Our target is an HPr domain-containing protein from an unclassified member of Candidatus Omnitrophota.

Here is the target sequence: MKVKKKMRVRAKLGLHARPAAMFVEAANKFISKIRVRKDDLVVDGKSILNILMLGVECGDEILVEAEGEDAHQAVETLQEIVDKEDV

And here is the starting antibody Fv, with VH and VL each numbered sequentially: VH: EVQLVESGGGVVQPGGSLRLSCVASGFTLRRNFINWVRQAPGKGLEWVAFVMASSDAKYYAESVRGRFTISRDDSKNTVFLQMDSLRPEDTAIYYCAKLEHVLGGDRAYSYLSHWGQGTLVTVSS VL: QSALTQPASVSGSPGQSITISCTGTSSDDVNFDNVSWYRQHPGEAPKAIIFDVSKRPSGISNRFSGSKFGNTASLTISGLQAEDEADYYCAAYNYFGEVLFGGGTKVTVL

Co-folded model of the target and the binder:
Amino acid sequence: MKVKKKMRVRAKLGLHARPAAMFVEAANKFISKIRVRKDDLVVDGKSILNILMLGVECGDEILVEAEGEDAHQAVETLQEIVDKEDV
Amino acid sequence: EVQLVESGGGVVQPGGSLRLSCVASGFTLRRNFINWVRQAPGKGLEWVAFVMASSDAKYYAESVRGRFTISRDDSKNTVFLQMDSLRPEDTAIYYCAKLEHVLGGDRAYSYLSHWGQGTLVTVSS
Amino acid sequence: QSALTQPASVSGSPGQSITISCTGTSSDDVNFDNVSWYRQHPGEAPKAIIFDVSKRPSGISNRFSGSKFGNTASLTISGLQAEDEADYYCAAYNYFGEVLFGGGTKVTVL
């Protein structure tokens, strides 16, 4: 099962510092493969180093792809994280 | 030329504290990952912590979590390791190392491309 | 316990080739597609000699080569020389950026 969803990052710090850690921790709880796209770069959403280097800022749109038996739940959980506005 | 210079090691009693410094030159800390890696006498390498200055992301090995704090001063291009509640098993040479992390093509890679000379920490009565 | 298993020692004569293995013992948290190797001479800091399984940093002799098959990475030193006598560590990264080192291999040149 493959699920794709565009997400606007609401966190004031983007996908850096605490929000990045929350995203990666959540992604690692799912069996599905997680990919995150920004512009022409596609990275492993379970890798903190990849997420930090992707350079996602507040207000940026990313494409989150999940592939696996828990793909729907993964995308829902990751959407909730990127929707948080607090740092 | 990339260089890393550690300092602040010494002898301390169990329960004591030390603060290590790693001065970077030839690059800025921004967008770079700096790691602490330690090596107990006669033993192998053990990763301790890293920080990425631009994102204030900090990660610790389980063996030091809650006792060690990594931090930075970007104006001095310096990374610190504050070590509290020190134990005899924390005795080691402490290295700082620059992580090379590259995104490209269909893969990414990471490795510790540059290392300092190390600073010795001895925890004993 | 190290998540990466290396032999404790390997020896060879000058001019021979030797191979050091590095086997992953945990599959889900470790990215074994990005293995690196470090050489450490006595009293010195480690130095990167192989990254991304098989690539050499600038200044590293082509006598050092790396490969991977399944969950085992290998470092091969061809044309063994006295200065190759050192400790060698493999390393890989978990998803949270932790570097996982092998236990190290002492190379002796006979």

Every structure and binding outcome here is a computer prediction, not a measurement.

We begin with VH Met52Tyr, in CDR-H2. Once this edit is made, the binder is predicted to grip the target more tightly. Methionine lies against the target's helical Leu52 and Met53. Tyrosine keeps both partners, and VH Tyr59 now reaches target Ala21. A broad, rigid ring probably covers this hydrophobic patch better than a thin, flexible chain. This mutant becomes the parent, the design on which we make further edits.

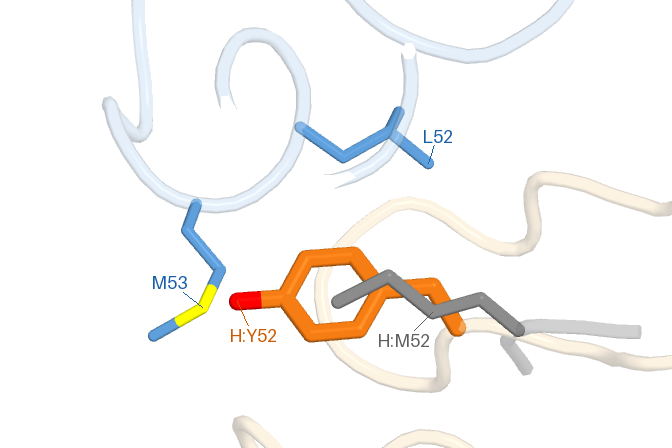
VH Met52Tyr beside target Leu52 and Met53, with the old side chain gray, the new one orange and target residues blue. Dashes in these pictures mark polar contacts in a single prediction; the text counts only contacts that most of the models share.

Next, VL Phe96Tyr, within CDR-L3, has a neutral influence on predicted binding. Either ring rests on Val24, Glu25 and Asn28, along another target helix, so the hydroxyl seems to add little. Elsewhere, VH Phe50 picks up target Leu52 and VH Tyr59 hydrogen-bonds to the backbone of target Ala17, while VL Tyr95 loses target Ser47. We keep the parent.

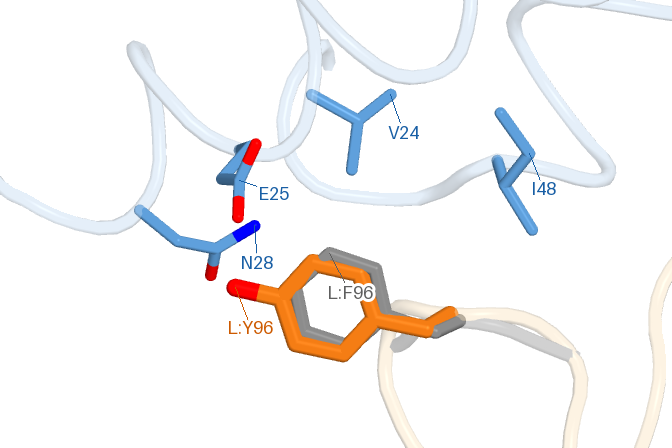
VL Phe96Tyr with target Val24, Glu25, Asn28 and Ile48.

Grafting VH Phe33Leu, VH Ser55Arg and VL Gly97Arg together onto the parent greatly loosens its predicted grip. In the parent, VH Phe33 spans target Leu49, Leu52 and Met53, VH Ser55 touches target His16, and VL Gly97 grazes target Ile48 and Leu49. The mutant cannot be placed reliably on the target. Losing a central ring could hurt, as could crowding in two long, charged side chains, but we cannot separate the effects. We drop all three.

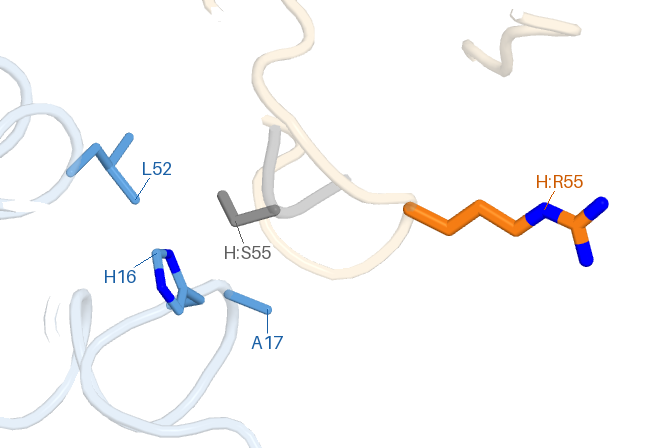
VH Ser55Arg, with the mutant laid onto the parent's pose, near target His16, Ala17 and Leu52.

The sequence containing VH Tyr52Trp is expected to bind about as tightly as the parent. Tryptophan covers the same target Leu52 and Met53 and adds a hydrogen bond to that leucine's backbone. VH Tyr59 trades target Ala21 for a backbone hydrogen bond at target Ala17, and VL Tyr95 loses target Ser47. Apparently either large ring serves here, and tyrosine stays.

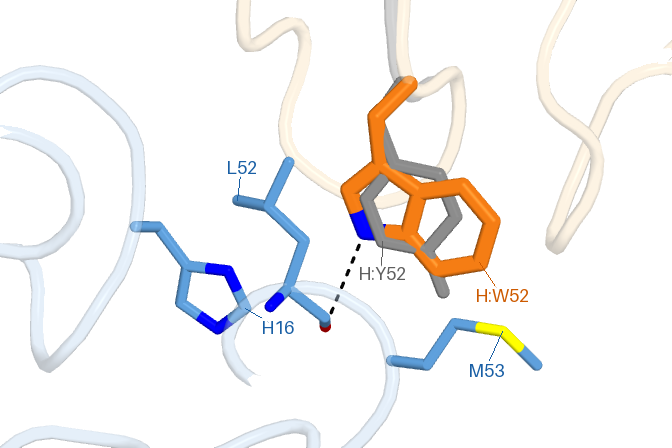
VH Tyr52Trp with target His16, Leu52 and Met53.

Versus the parent, VH Leu99Met, in CDR-H3, binds worse in the model. Leucine only brushes target Leu49, whereas methionine settles against it. But look at the neighbors: VH His101 loses its hydrogen bond to target Asn50, VH Leu103 loses target Val43, and VH Tyr59 loses target Ala21. One closer contact seems to be paid for by disturbing the loop around it. We keep leucine.

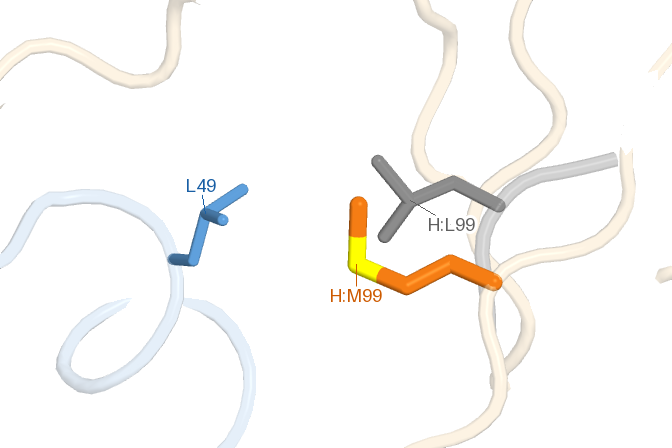
VH Leu99Met next to target Leu49.

Once VH Ala57Leu, VH Tyr59Leu and VL Phe96Trp are made, the binder is expected to hold the target more loosely. VH Ala57 sits against target Leu52, which its replacement hardly touches. VH Tyr59 meets target Ala21 and Ile48, while leucine there finds no stable partner. The VL tryptophan keeps target Val24 and Glu25 but exchanges Asn28 for Ala21.

The whole binder also shifts, separating VH Phe33 from target Met53, VH Phe50 from target Leu49, and VH Ser55 from target His16. We cannot blame any single edit, and none goes forward.

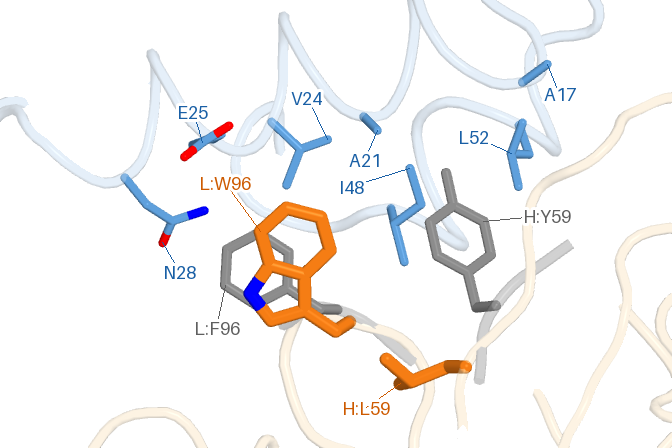
VL Phe96Trp and VH Tyr59Leu with target Ala17, Ala21, Val24, Glu25, Asn28, Ile48 and Leu52.

Now VL Phe96Met, within CDR-L3, favors binding in the prediction. Phenylalanine lies across target Val24 and the polar Glu25 and Asn28. Methionine touches target Ala21, Val24 and Ile48, all nonpolar. A flexible chain can plausibly tuck between the two helices in a way the rings do not. The gain comes even though VH Tyr59 loses target Ala21 and VL Tyr95 loses target Lys46 and Ser47. This is our new parent.

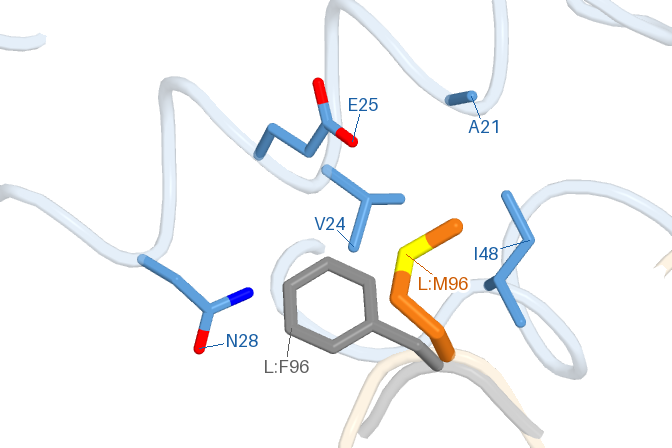
VL Phe96Met with target Ala21, Val24, Glu25, Asn28 and Ile48.

Adding VH Ala53Val, in CDR-H2, improves the parent's predicted grip. Neither alanine nor valine makes lasting contact with the target, yet VH Tyr59, in the same loop, gains target Ala17 and Leu52. The branched side chain may help position the loop, which would make the benefit indirect. We carry the valine forward.

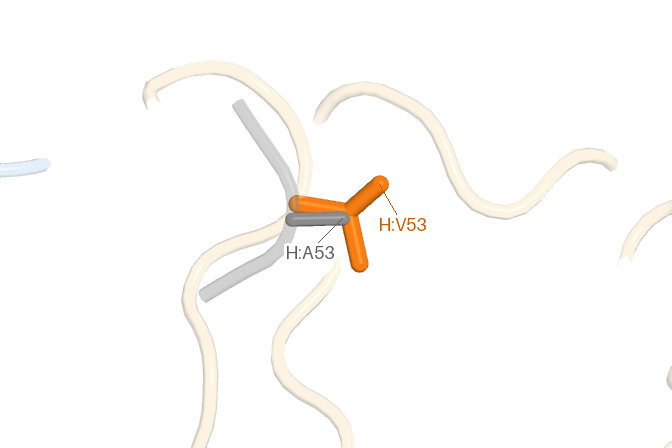
VH Ala53Val, with no target residue close enough to be drawn.

The sequence containing VH Tyr52Glu, VH Leu103Pro and VH Ser110Leu is predicted to bind far more loosely. Glutamate hydrogen-bonds to target His16 and keeps target Leu52, but gives up the tyrosine's contact with target Met53. VH Leu103 touches target Leu41, Val43, Asn50 and Met53, and proline retains only Leu41. The new VH Leu110 leans on target Leu49, which serine merely skims.

There are other gains: the backbones of VH Asp106 and VH Ala108 hydrogen-bond to target Arg35 and Asn50, respectively, and VL Tyr93 meets target Leu49. However, VH Phe50 and VH Ala57 leave target Leu52, and VH Ser55 loses its hydrogen bond to target His16. The lost hydrophobic cover probably outweighs the additions, though the three edits are confounded. The parent stands.

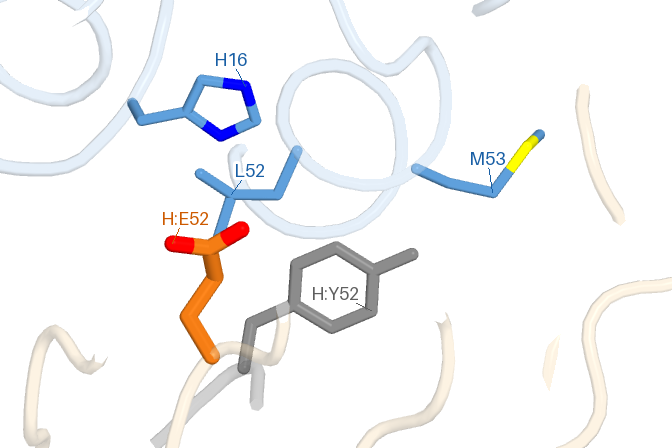
VH Tyr52Glu with target His16, Leu52 and Met53.

Compared with the parent, VH Leu103Gly binds far worse in the model. This CDR-H3 leucine bridges the target's strand residues Leu41 and Val43 and its helical Asn50 and Met53. Glycine leaves only a faint touch on target Asn50, and VH Tyr59 loses target Ala17 and Leu52. The leucine looks like an anchor, which fits the proline mutant too. We keep it.

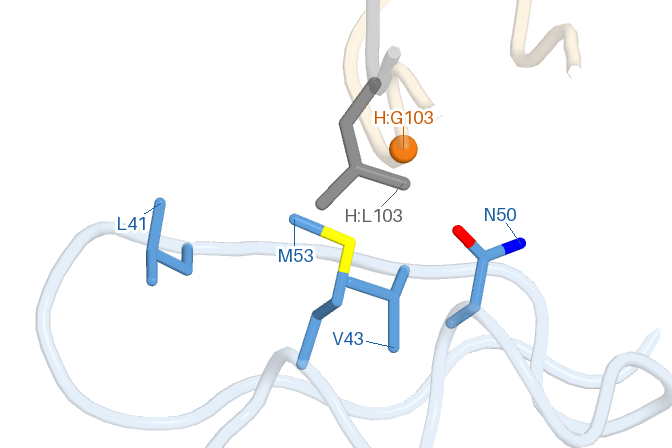
VH Leu103Gly with target Leu41, Val43, Asn50 and Met53.

Once VH Phe50Ile is made, in CDR-H2, the predicted grip is much looser. Phenylalanine presses on target Leu49 and Leu52. Isoleucine scarcely reaches the first and misses the second, and VH Tyr59 loses target Ala17. Both side chains are hydrophobic, so reach and shape are likely what count. Phenylalanine remains.

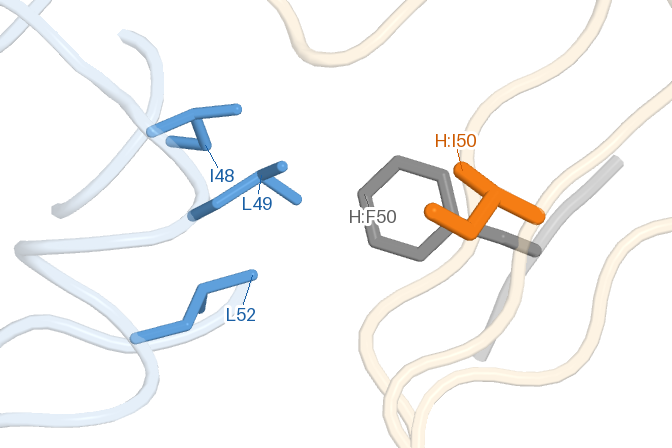
VH Phe50Ile with target Ile48, Leu49 and Leu52.

In the same loop, VH Tyr52Val strongly disfavors predicted binding. Tyrosine covers target Leu52 and Met53, but with valine the model finds no trustworthy arrangement, so we have no new contacts to read. Recall that methionine works here, and tyrosine and tryptophan do better. Valine is presumably too short, and we discard it.

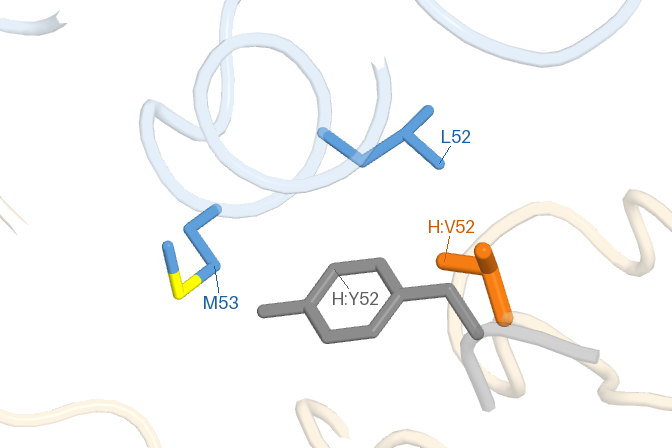
VH Tyr52Val with target Leu52 and Met53.

Grafting VH Asn32Gln, VH Ala108Ser and VL Val99Ala onto the parent tightens its modelled grip. VH position 32, in CDR-H1, and VL position 99, in CDR-L3, have no stable target contact before or after. At VH position 108, alanine only just meets target Asn50, while serine hydrogen-bonds to it. A small hydroxyl suits that amide, but no mutant tests it alone, so the credit belongs to the set. All three enter the parent.

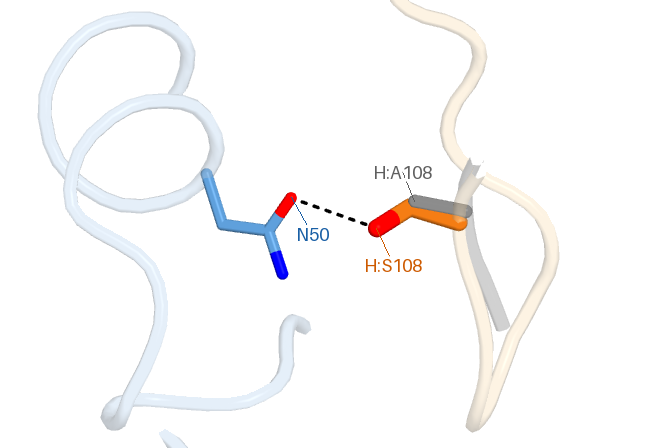
VH Ala108Ser next to target Asn50.

The sequence containing VL Gly97Ser is expected to bind much more loosely. This CDR-L3 glycine lightly touches target Ile48 and Leu49. Serine makes firmer contact with target Leu49, but the neighboring VL Met96 loses target Val24. The loop may need glycine's small size or backbone freedom, an idea consistent with the earlier mutant carrying arginine here. Glycine stays.

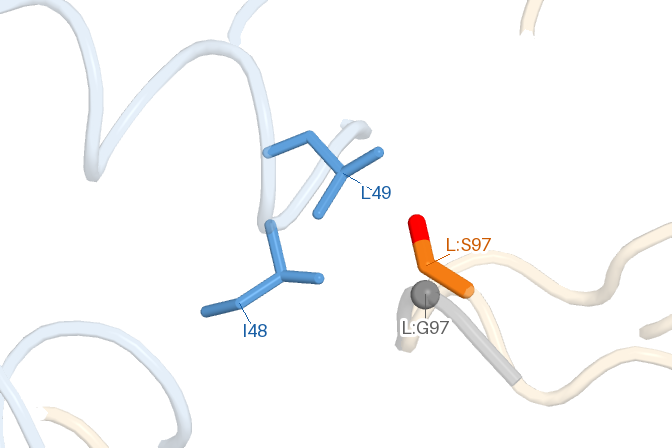
VL Gly97Ser with target Ile48 and Leu49.

Versus the parent, VH Thr28Ser is predicted to bind about equally well. Neither residue engages the target steadily from this spot in CDR-H1, so removing a methyl group probably changes little. We leave the parent as it is.

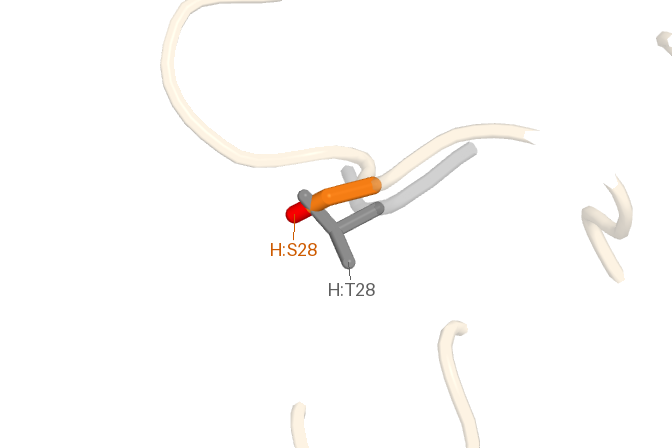
VH Thr28Ser, with no target residue near enough to show.

With VH Leu29Ile, VH Arg30Ser and VL Val30Gly in place, the binder is expected to grip about as tightly as the parent. These CDR-H1 and CDR-L1 positions have no persistent target partners, before or after. That may be why a set that even removes a charge passes unnoticed. We do not adopt it.

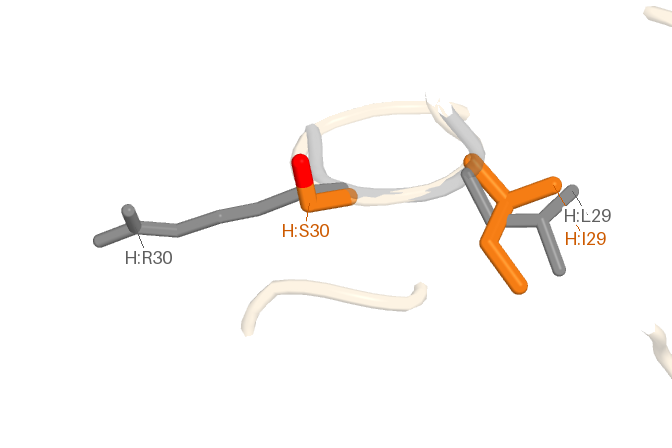
VH Leu29Ile and VH Arg30Ser, with no target residue within drawing range.

On its own, VH Leu29Ile, within CDR-H1, has a neutral effect on computed binding. One branched hydrocarbon replaces another, and neither holds on to the target. The parent is unchanged.

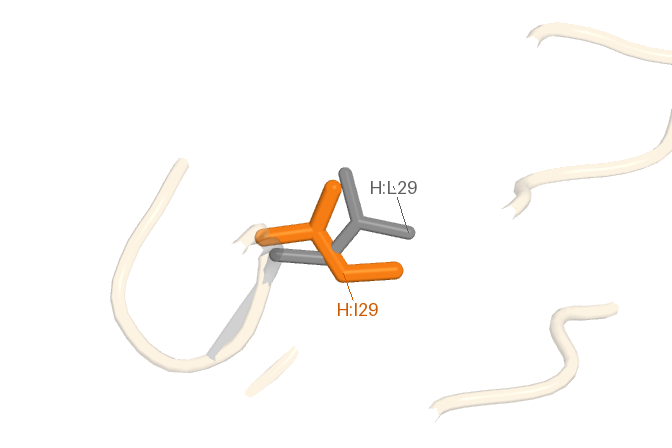
VH Leu29Ile, with no target residue close enough to appear.

So our best design carries Asn32Gln, Met52Tyr, Ala53Val and Ala108Ser in VH, and Phe96Met and Val99Ala in VL. It is predicted to bind far better than the starting antibody, with a confidently modelled interface.

Here is its sequence: VH: EVQLVESGGGVVQPGGSLRLSCVASGFTLRRQFINWVRQAPGKGLEWVAFVYVSSDAKYYAESVRGRFTISRDDSKNTVFLQMDSLRPEDTAIYYCAKLEHVLGGDRSYSYLSHWGQGTLVTVSS VL: QSALTQPASVSGSPGQSITISCTGTSSDDVNFDNVSWYRQHPGEAPKAIIFDVSKRPSGISNRFSGSKFGNTASLTISGLQAEDEADYYCAAYNYMGEALFGGGTKVTVL

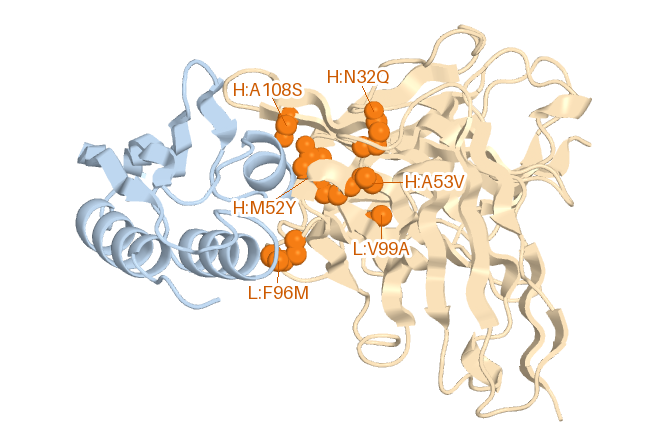
The whole final complex, with the target pale blue, the binder pale orange and side chains that differ from the start as orange spheres.

What does this target want? The predictions favor broad hydrophobic cover over its Leu49, Leu52 and Met53, supplied by VH Phe33, VH Phe50 and a large ring at VH position 52. They favor leucine at VH position 103, reaching target Leu41 and Val43, and a flexible methionine at VL position 96, against target Ala21, Val24 and Ile48. Behind the contacts, valine is preferred to alanine at VH position 53.

Polar partners complete the modelled interface, though none is tested alone. VH His101 and VH Ser108 hydrogen-bond to target Asn50, VH Ser55 to target His16, and VH Tyr59 to the backbone of target Ala17. VL Tyr95 pairs backbone to backbone with target Ile48, and VH Asp106 forms a salt bridge with target Arg35.

The predictions argue against shrinking VH positions 50, 52 or 103, lengthening VH Leu99 to methionine, or giving VL Gly97 a side chain. In those last two cases, a closer touch on target Leu49 comes with the loss of neighboring contacts, so judge each edit by what happens across the whole interface.